How does a small protein hold on to a surface that mixes greasy side chains, positive charges and the backbone edges of strands? Each calls for different chemistry, and that was the problem posed by our target, a DUF192 domain-containing protein from Burkholderiales.

The target sequence was: MHVIKAEVARTPEQQATGMMFRRDMPGNEGMLFVNDEAGVRCFWMKNTLVPITIAFIADDGTIVNLADMAPQSEQSHCSAQPVRLALEMKQGWFARRGIAAGFRLRGAPFGNR

The starting design, a 73-residue minibinder, was: MKRPVTWEDVPRFLRFLDALREFLREELGFSQEEINEVVTEVILAAQPTFDAFLRSQYPDLVRGQNGGAVIER

A model of the two together, with the target as the first chain:
């Protein structure tokens, strides 16, 4: 069992800014991107200095796919299917805990729509 | 005394960073690695001012549930 503390990015400004201007991501802290509609979601690391892994998450809380994203990279990393949710954690956080595609997040907002 | 940051300042600063990248590349012939180094220093210098604003703008995910979502297989 792993506990996550996340800031929520919902508005266009919050989502576009993401983790830019952040120096670090301590411990179990991350950012959850929340959308009202499912869609293929693409992320990049332009202007972002913290190395990040993004997890794309289905409505039932299942991790669809993950991508490690390098600081300042303009490479897009997209969900393998339409999703409403994406979670950014410090790079290595998922791998160190053996968390991969198919794992399920629980608790609001996951698995309870 | 500095005025408060607003959301409008974020895209304006990002456009400034793009203009800086263009200048370094086109006028001074910097490599991509050299450009990234310069831009990183500028972002780090601006970070305390923007970070204070941004921390006030994002609600926390968990309210009243012991601090977060739980992952299990």
């Amino acid at each position: 069992m792993h506990v996550i503390k996340a800031e929520v990015a919902r508005t266009p400004e919050q989502q576009a800014t993401g983790m830019m201007f952040r120096r670090d991501m301590p411990g179990n802290e991350g950012m959850l991107f929340v959308n009202d509609e499912a869609g293929v979601r693409c992320f990049w690391m332009k202007n972002t200095l913290v190395p990040i892994t993004i997890a794309f998450i289905a409505d039932d809380g299942t991790i669809v796919n993950l991508a490690d994203m390098a600081p300042q990279s303009e490479q897009s990393h997209c969900s393998a299917q339409p999703v409403r949710l994406a979670l950014e954690m410090k790079q290595g956080w998922f791998a160190r805990r053996g968390i991969a595609a198919g794992f399920r997040l629980r608790g609001a907002p996951f698995g309870n729509r | 005394m500095k005025r408060p940051v607003t959301w409008e300042d974020v895209p304006r600063f990002l456009r400034f960073l793009d203009a800086l990248r263009e200048f370094l590349r086109e006028e001074l012939g910097f490599s991509q690695e050299e450009i990234n180094e310069v831009v990183t220093e500028v972002i780090l210098a601006a970070q305390p001012t923007f970070d204070a604003f941004l921390r006030s703008q994002y609600p926390d995910l968990v309210r009243g549930q012991n601090g977060g979502a739980v992952i299990e297989r």

All the structures and binding effects here were computed, and it would take experiments to confirm them.

In the starting model, two binder helices lay against the target around F21, N47 and L49. A loop then ran past target residues A6 and V8, leading to a short strand that paired with the target's backbone. This design was our first running best.

The first candidate combined N36M and L54Y in the binder's second helix. N36 had touched the target's Q72 and hydrogen-bonded to it through the backbone, while L54 had rested on target T17 and F21. The double change was predicted to hurt binding severely. No reliable bound structure emerged, so there were no new contacts to tell us which substitution was responsible.

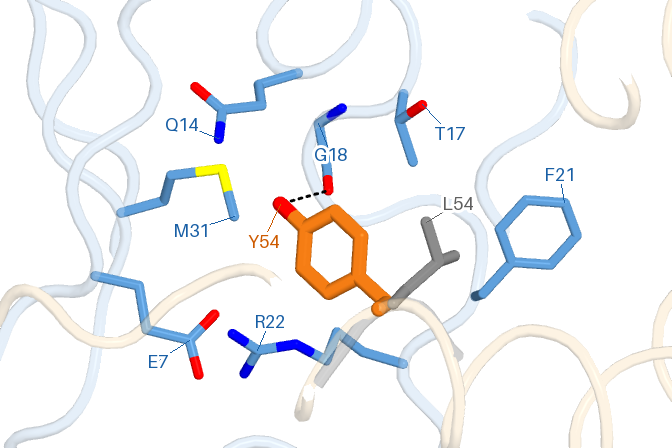
L54Y, with the old side chain in gray, the new one in orange, and target residues including T17, F21 and R22 in blue. Throughout, dashed lines are the polar contacts of just the one model drawn; the text follows the consensus of the predictions, so the two can differ.

Next came A69L in the binder's strand, where alanine had paired with the backbone of target I4 and touched F110. Upon A69L, the complex was predicted to form about as readily. Leucine kept both contacts and added packing against I4, but the binder's loop rearranged its backbone bonds, perhaps offsetting any gain. The starting design stayed.

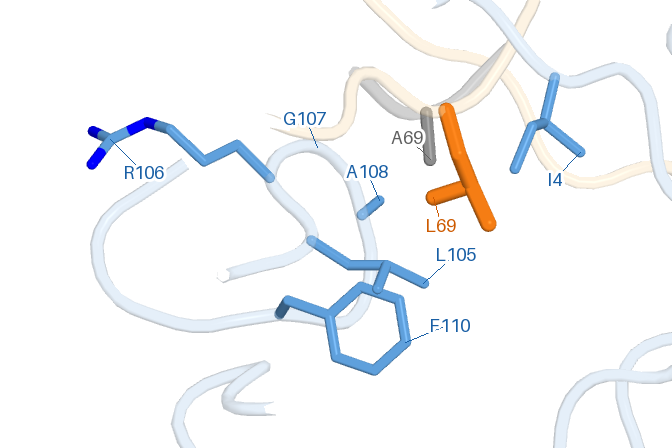
A69L beside target I4, L105 and F110.

L61A shortened a loop residue that had bonded to the backbone of target A6 and nestled among A6, V8, L32 and P109. Versus the running best, this variant was predicted to be about an equally good binder, and it was not kept. Alanine only grazed A6 and V8, but the binder's V62 took over the bond to A6, which may have compensated.

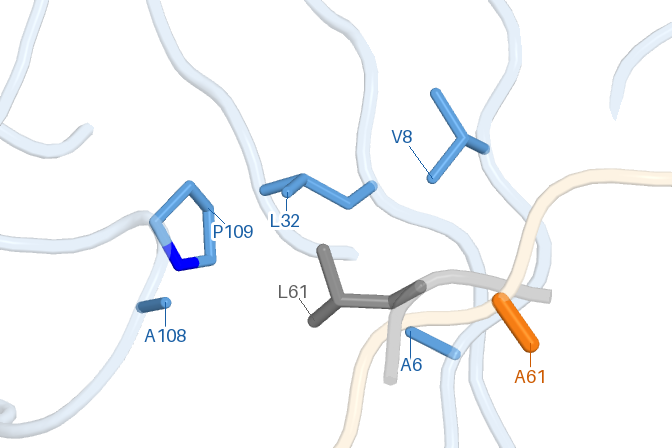
L61A near target A6, V8, L32 and P109.

A69L then returned alongside D60T. In the loop, D60 had only brushed target A6, E7 and V8, while A69 had met I4 and F110. Together they improved predicted binding, and both were carried forward. T60 leaned on target K5, and L69 packed against I4, L32 and F110. Since A69L alone had been neutral, the gain seemed to require D60T, either by itself or in cooperation with the leucine.

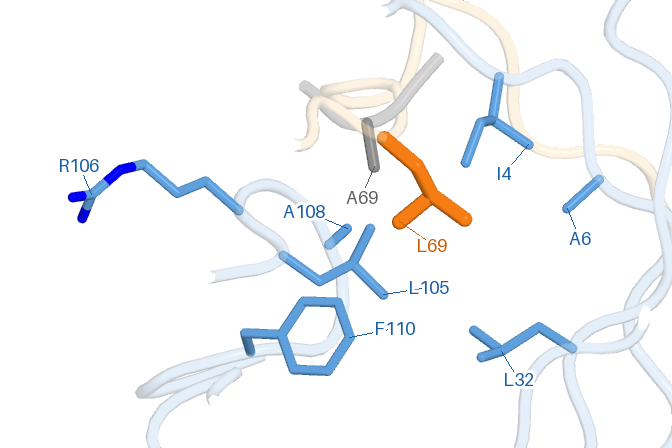
A69L among target I4, L32 and F110.

On that new background came R55H and E72V. R55, in the second helix, had sat near the target's equally positive R22; E72, in the strand, had a backbone bond to target R104 and a salt bridge to R106. The change hurt modelled binding. H55 hardly reached E7 and R22, and V72 held no lasting contact. Losing the strand's attachments may have outweighed any relief of repulsion.

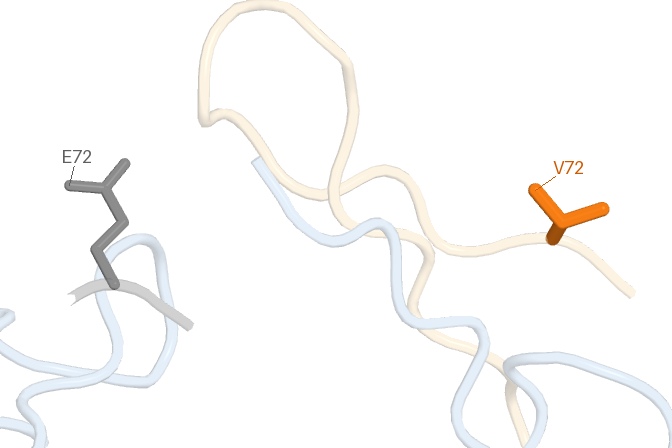
E72V, with the earlier binder superimposed on the new pose.

Another candidate paired L54A with E72M, replacing the leucine on target T17 and F21 and the glutamate bound to R104 and R106. With these substitutions, the complex was expected to form far less readily. A54 merely skimmed target R22, and M72 lay against M1 and R106 with no charge to offer. Either lost hydrophobic cover or lost polar bonds could have been responsible.

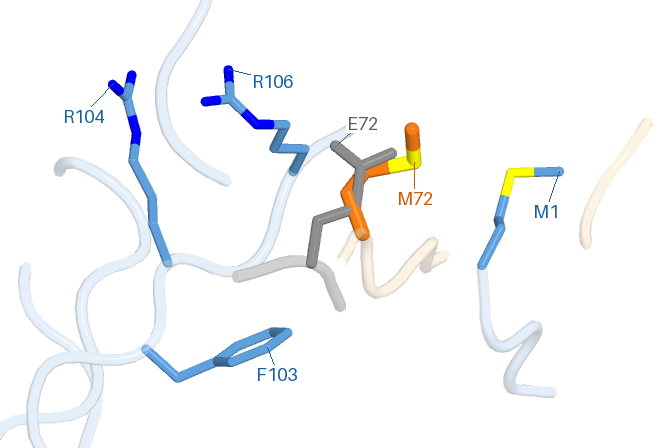
E72M beside target M1, R104 and R106.

Q47K and L54K put two lysines into the second helix, where Q47 had touched target F21 and R23, and L54 had covered T17 and F21. Against the running best, this was predicted to be much the weaker binder. K47 touched F21 and hydrogen-bonded to its backbone, while K54 retained only T17. Extra positive charge near target R22 and R23 was a plausible cost, although neither lysine was tested alone.

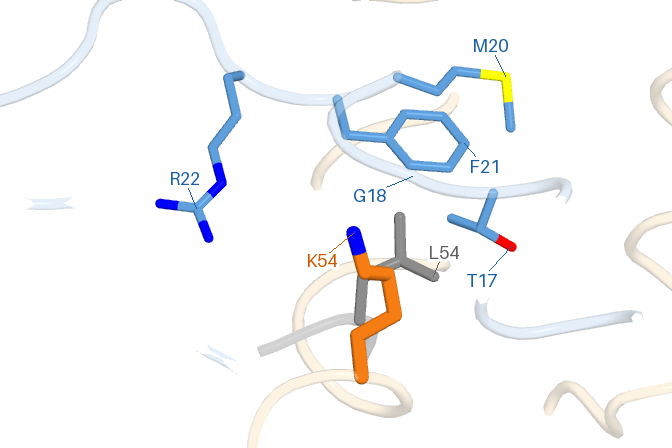
L54K near target T17, F21 and R22.

What about Q47T, at that same glutamine against target F21 and R23? In the model, Q47T improved binding, and it joined D60T and A69L in the running best. Threonine touched the same two residues, and the binder's distant V70 picked up target V3. A compact, uncharged side chain may have fitted with less loss of freedom, but the contacts did not settle the reason.

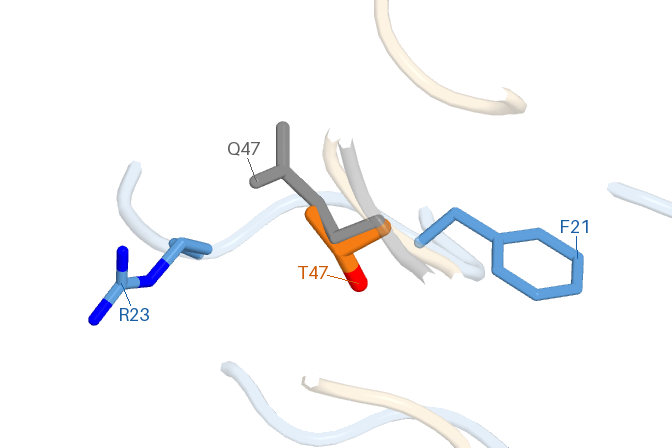
Q47T with target F21 and R23.

At the binder's very end, R73G removed a side chain that had lain on target F103. The change was computed to hurt binding. Glycine scarcely met the ring, and binder L61 and L69 also lost some packing. Arginine's long side chain can lie across an aromatic face, and perhaps that had steadied the end of the strand.

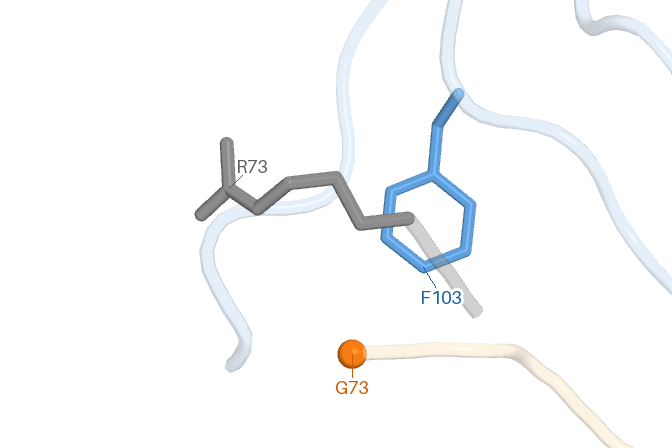
R73G and target F103, with the earlier binder overlaid on the new pose.

In the first helix, L17G replaced a leucine that had made only glancing contact with target N47. Upon L17G, the modelled complex formed less readily. Glycine had no persistent partner, and binder N36 lost its bond to target Q72. Glycine tends to loosen helices, so the leucine had probably mattered by supporting the binder's own shape.

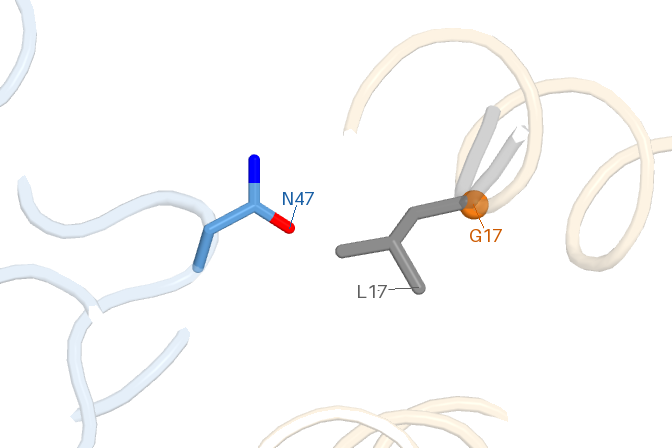
L17G beside target N47.

Back in the loop, Y58H exchanged one ring for another. Tyrosine had packed against target E7, A9, Q14 and M31 and hydrogen-bonded to the backbone of Q14. Compared with the running best, the variant was expected to be a far weaker binder. Histidine kept only the packing on Q14, apparently being too short to fill the site and reach that backbone.

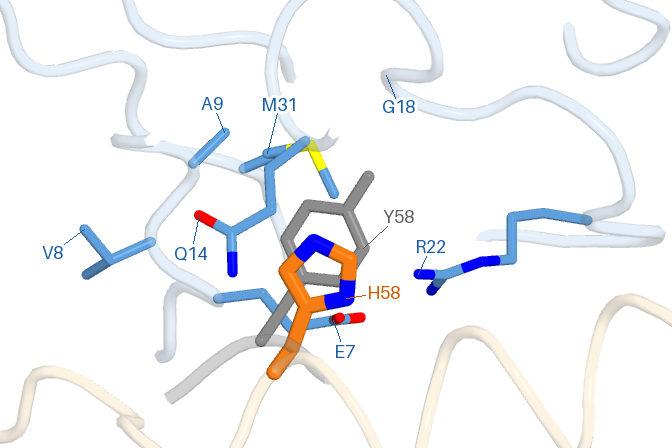
Y58H among target E7, A9, Q14 and M31.

R21Y altered a first-helix arginine that had hydrogen-bonded to target N47 while sitting near the positive K46. The substitution greatly impaired predicted binding. Tyrosine just brushed target E74, and binder L61 slipped off V8 and P109. The bond to N47 may have been worth more than removing the charge repulsion.

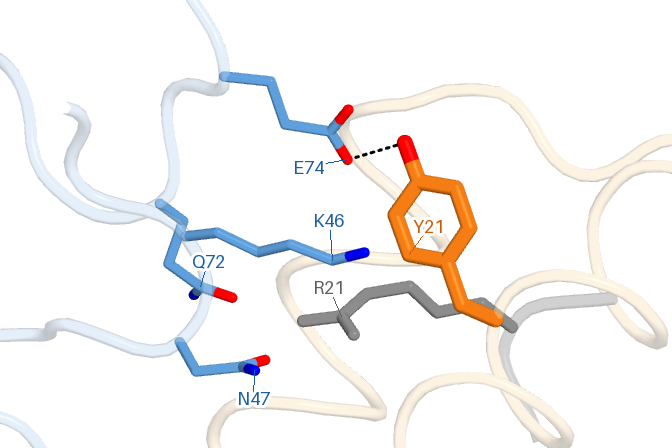
R21Y near target K46, N47 and E74.

In the same helix, F13I replaced a ring that had rested against target F21. This change was predicted to hurt binding. Isoleucine still reached F21, but its binder neighbor L14 lost target M20 and N47. Being hydrophobic was seemingly not enough; the flat ring may have helped to seat the helix.

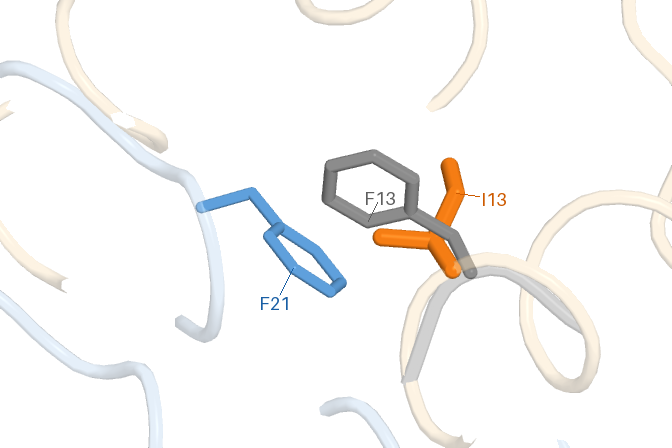
F13I with target F21.

R73Y revisited the terminal arginine on target F103. With tyrosine there, the complex was computed to form less readily. The two rings did not stack, tyrosine found no stable contact, and binder L69 and V70 lost packing. As with glycine, this suggested that arginine had helped to hold the strand in place.

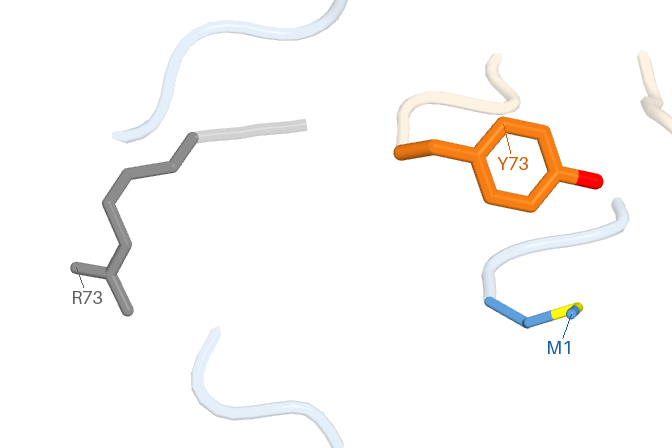
R73Y and target M1, with the earlier binder superimposed on the new pose.

Then came V10T with L61Y. V10, in the first helix, had grazed target T17; L61 had bonded to the backbone of A6 and touched V8 and P109. Versus the running best, this was much the weaker binder in the prediction. T10 still grazed T17, while Y61 kept the A6 bond, packed along target G107, A108 and P109, and hydrogen-bonded to G107. These contacts did not readily explain so large a drop or assign it to either substitution.

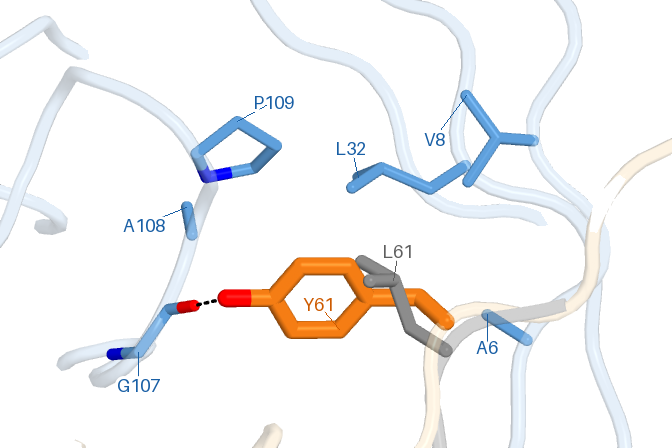
L61Y beside target A6, G107, A108 and P109.

Y58R and I71S changed two well-surrounded residues. Y58 had sat among target E7, A9, Q14 and M31, while I71, in the strand, had paired with H2 and filled a hydrophobic patch of I4, W93, I99, F103 and L105. The pair was expected to impair binding. R58 preserved tyrosine's contacts and added others, including a salt bridge to E7, though it came close to the positive R22. S71 held nothing steadily. The vacated patch was the likelier cause, but the two effects were not separated.

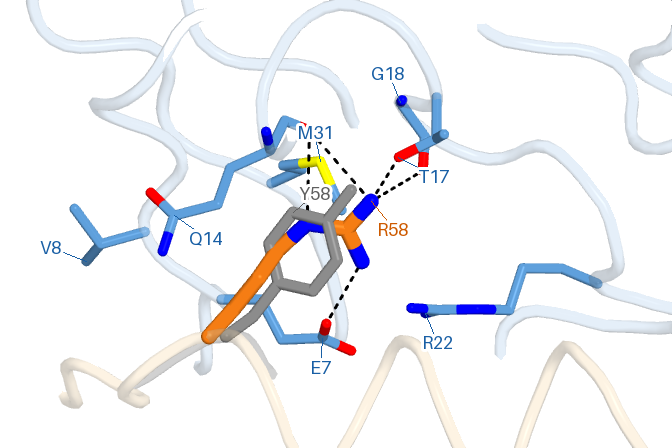
Y58R among target E7, Q14, R22 and M31.

L61R placed a charge in the loop where leucine had met target A6, V8 and P109. The change hurt computed binding. Arginine formed a salt bridge with target E7 instead, and the loop's backbone pairing shifted by one residue. A similar shift had been tolerated with alanine in the starting design, so the trouble may have been a long, charged side chain at a greasy site.

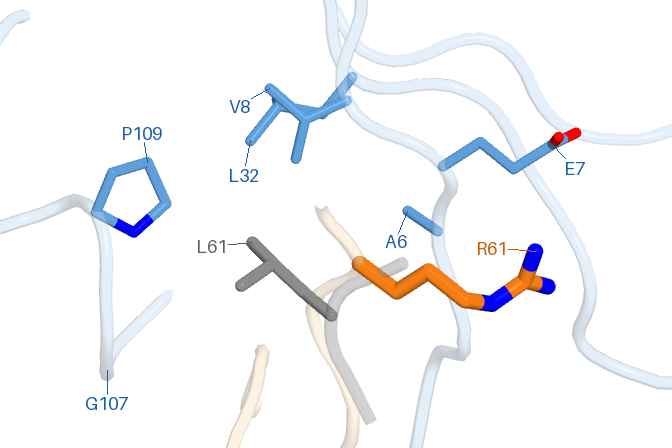
L61R near target E7, V8 and P109.

The best design overall therefore carried Q47T, D60T and A69L, and it was predicted to bind better than the start, with a confidently modelled interface.

Its sequence was: MKRPVTWEDVPRFLRFLDALREFLREELGFSQEEINEVVTEVILAATPTFDAFLRSQYPTLVRGQNGGLVIER

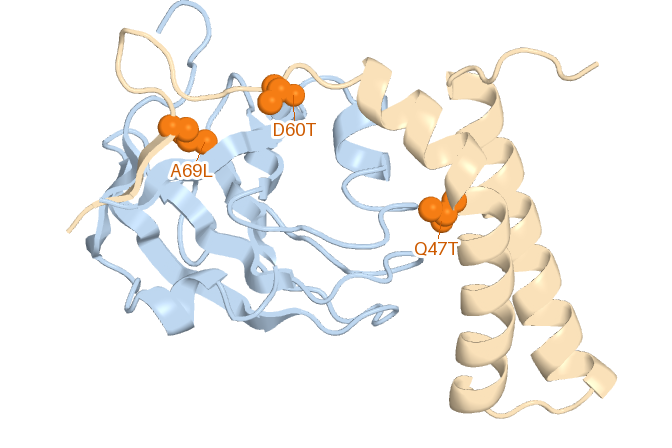
The whole final complex, with the target in pale blue, the binder in pale orange, and side chains that differ from the start as orange spheres.

So what did this target want? Around its F21, the predictions favored hydrophobic cover from the binder's helices: an aromatic F13, together with L14, I43, F50 and probably L54, which was only ever changed alongside another residue. They preferred a compact, neutral threonine at binder position 47, an arginine at 21 to reach target N47, and a helix-supporting leucine at 17.

In the binder's loop, they favored threonine at 60, in company with leucine at 69, and a long side chain at 58 able both to pack and to hydrogen-bond, as tyrosine did. Position 61 accepted leucine or alanine. Along the strand and its tip, the best model kept hydrophobic I71 in its patch, acidic E72 against target R106, and R73 on target F103.

The predictions argued against glycine in the first helix, a shorter ring at 58, arginine at 61 and, more tentatively, added lysines near the target's R22 and R23. Above all, they favored keeping existing packing and hydrogen bonds, since a new salt bridge or the removal of a repulsion did not reliably make up for their loss.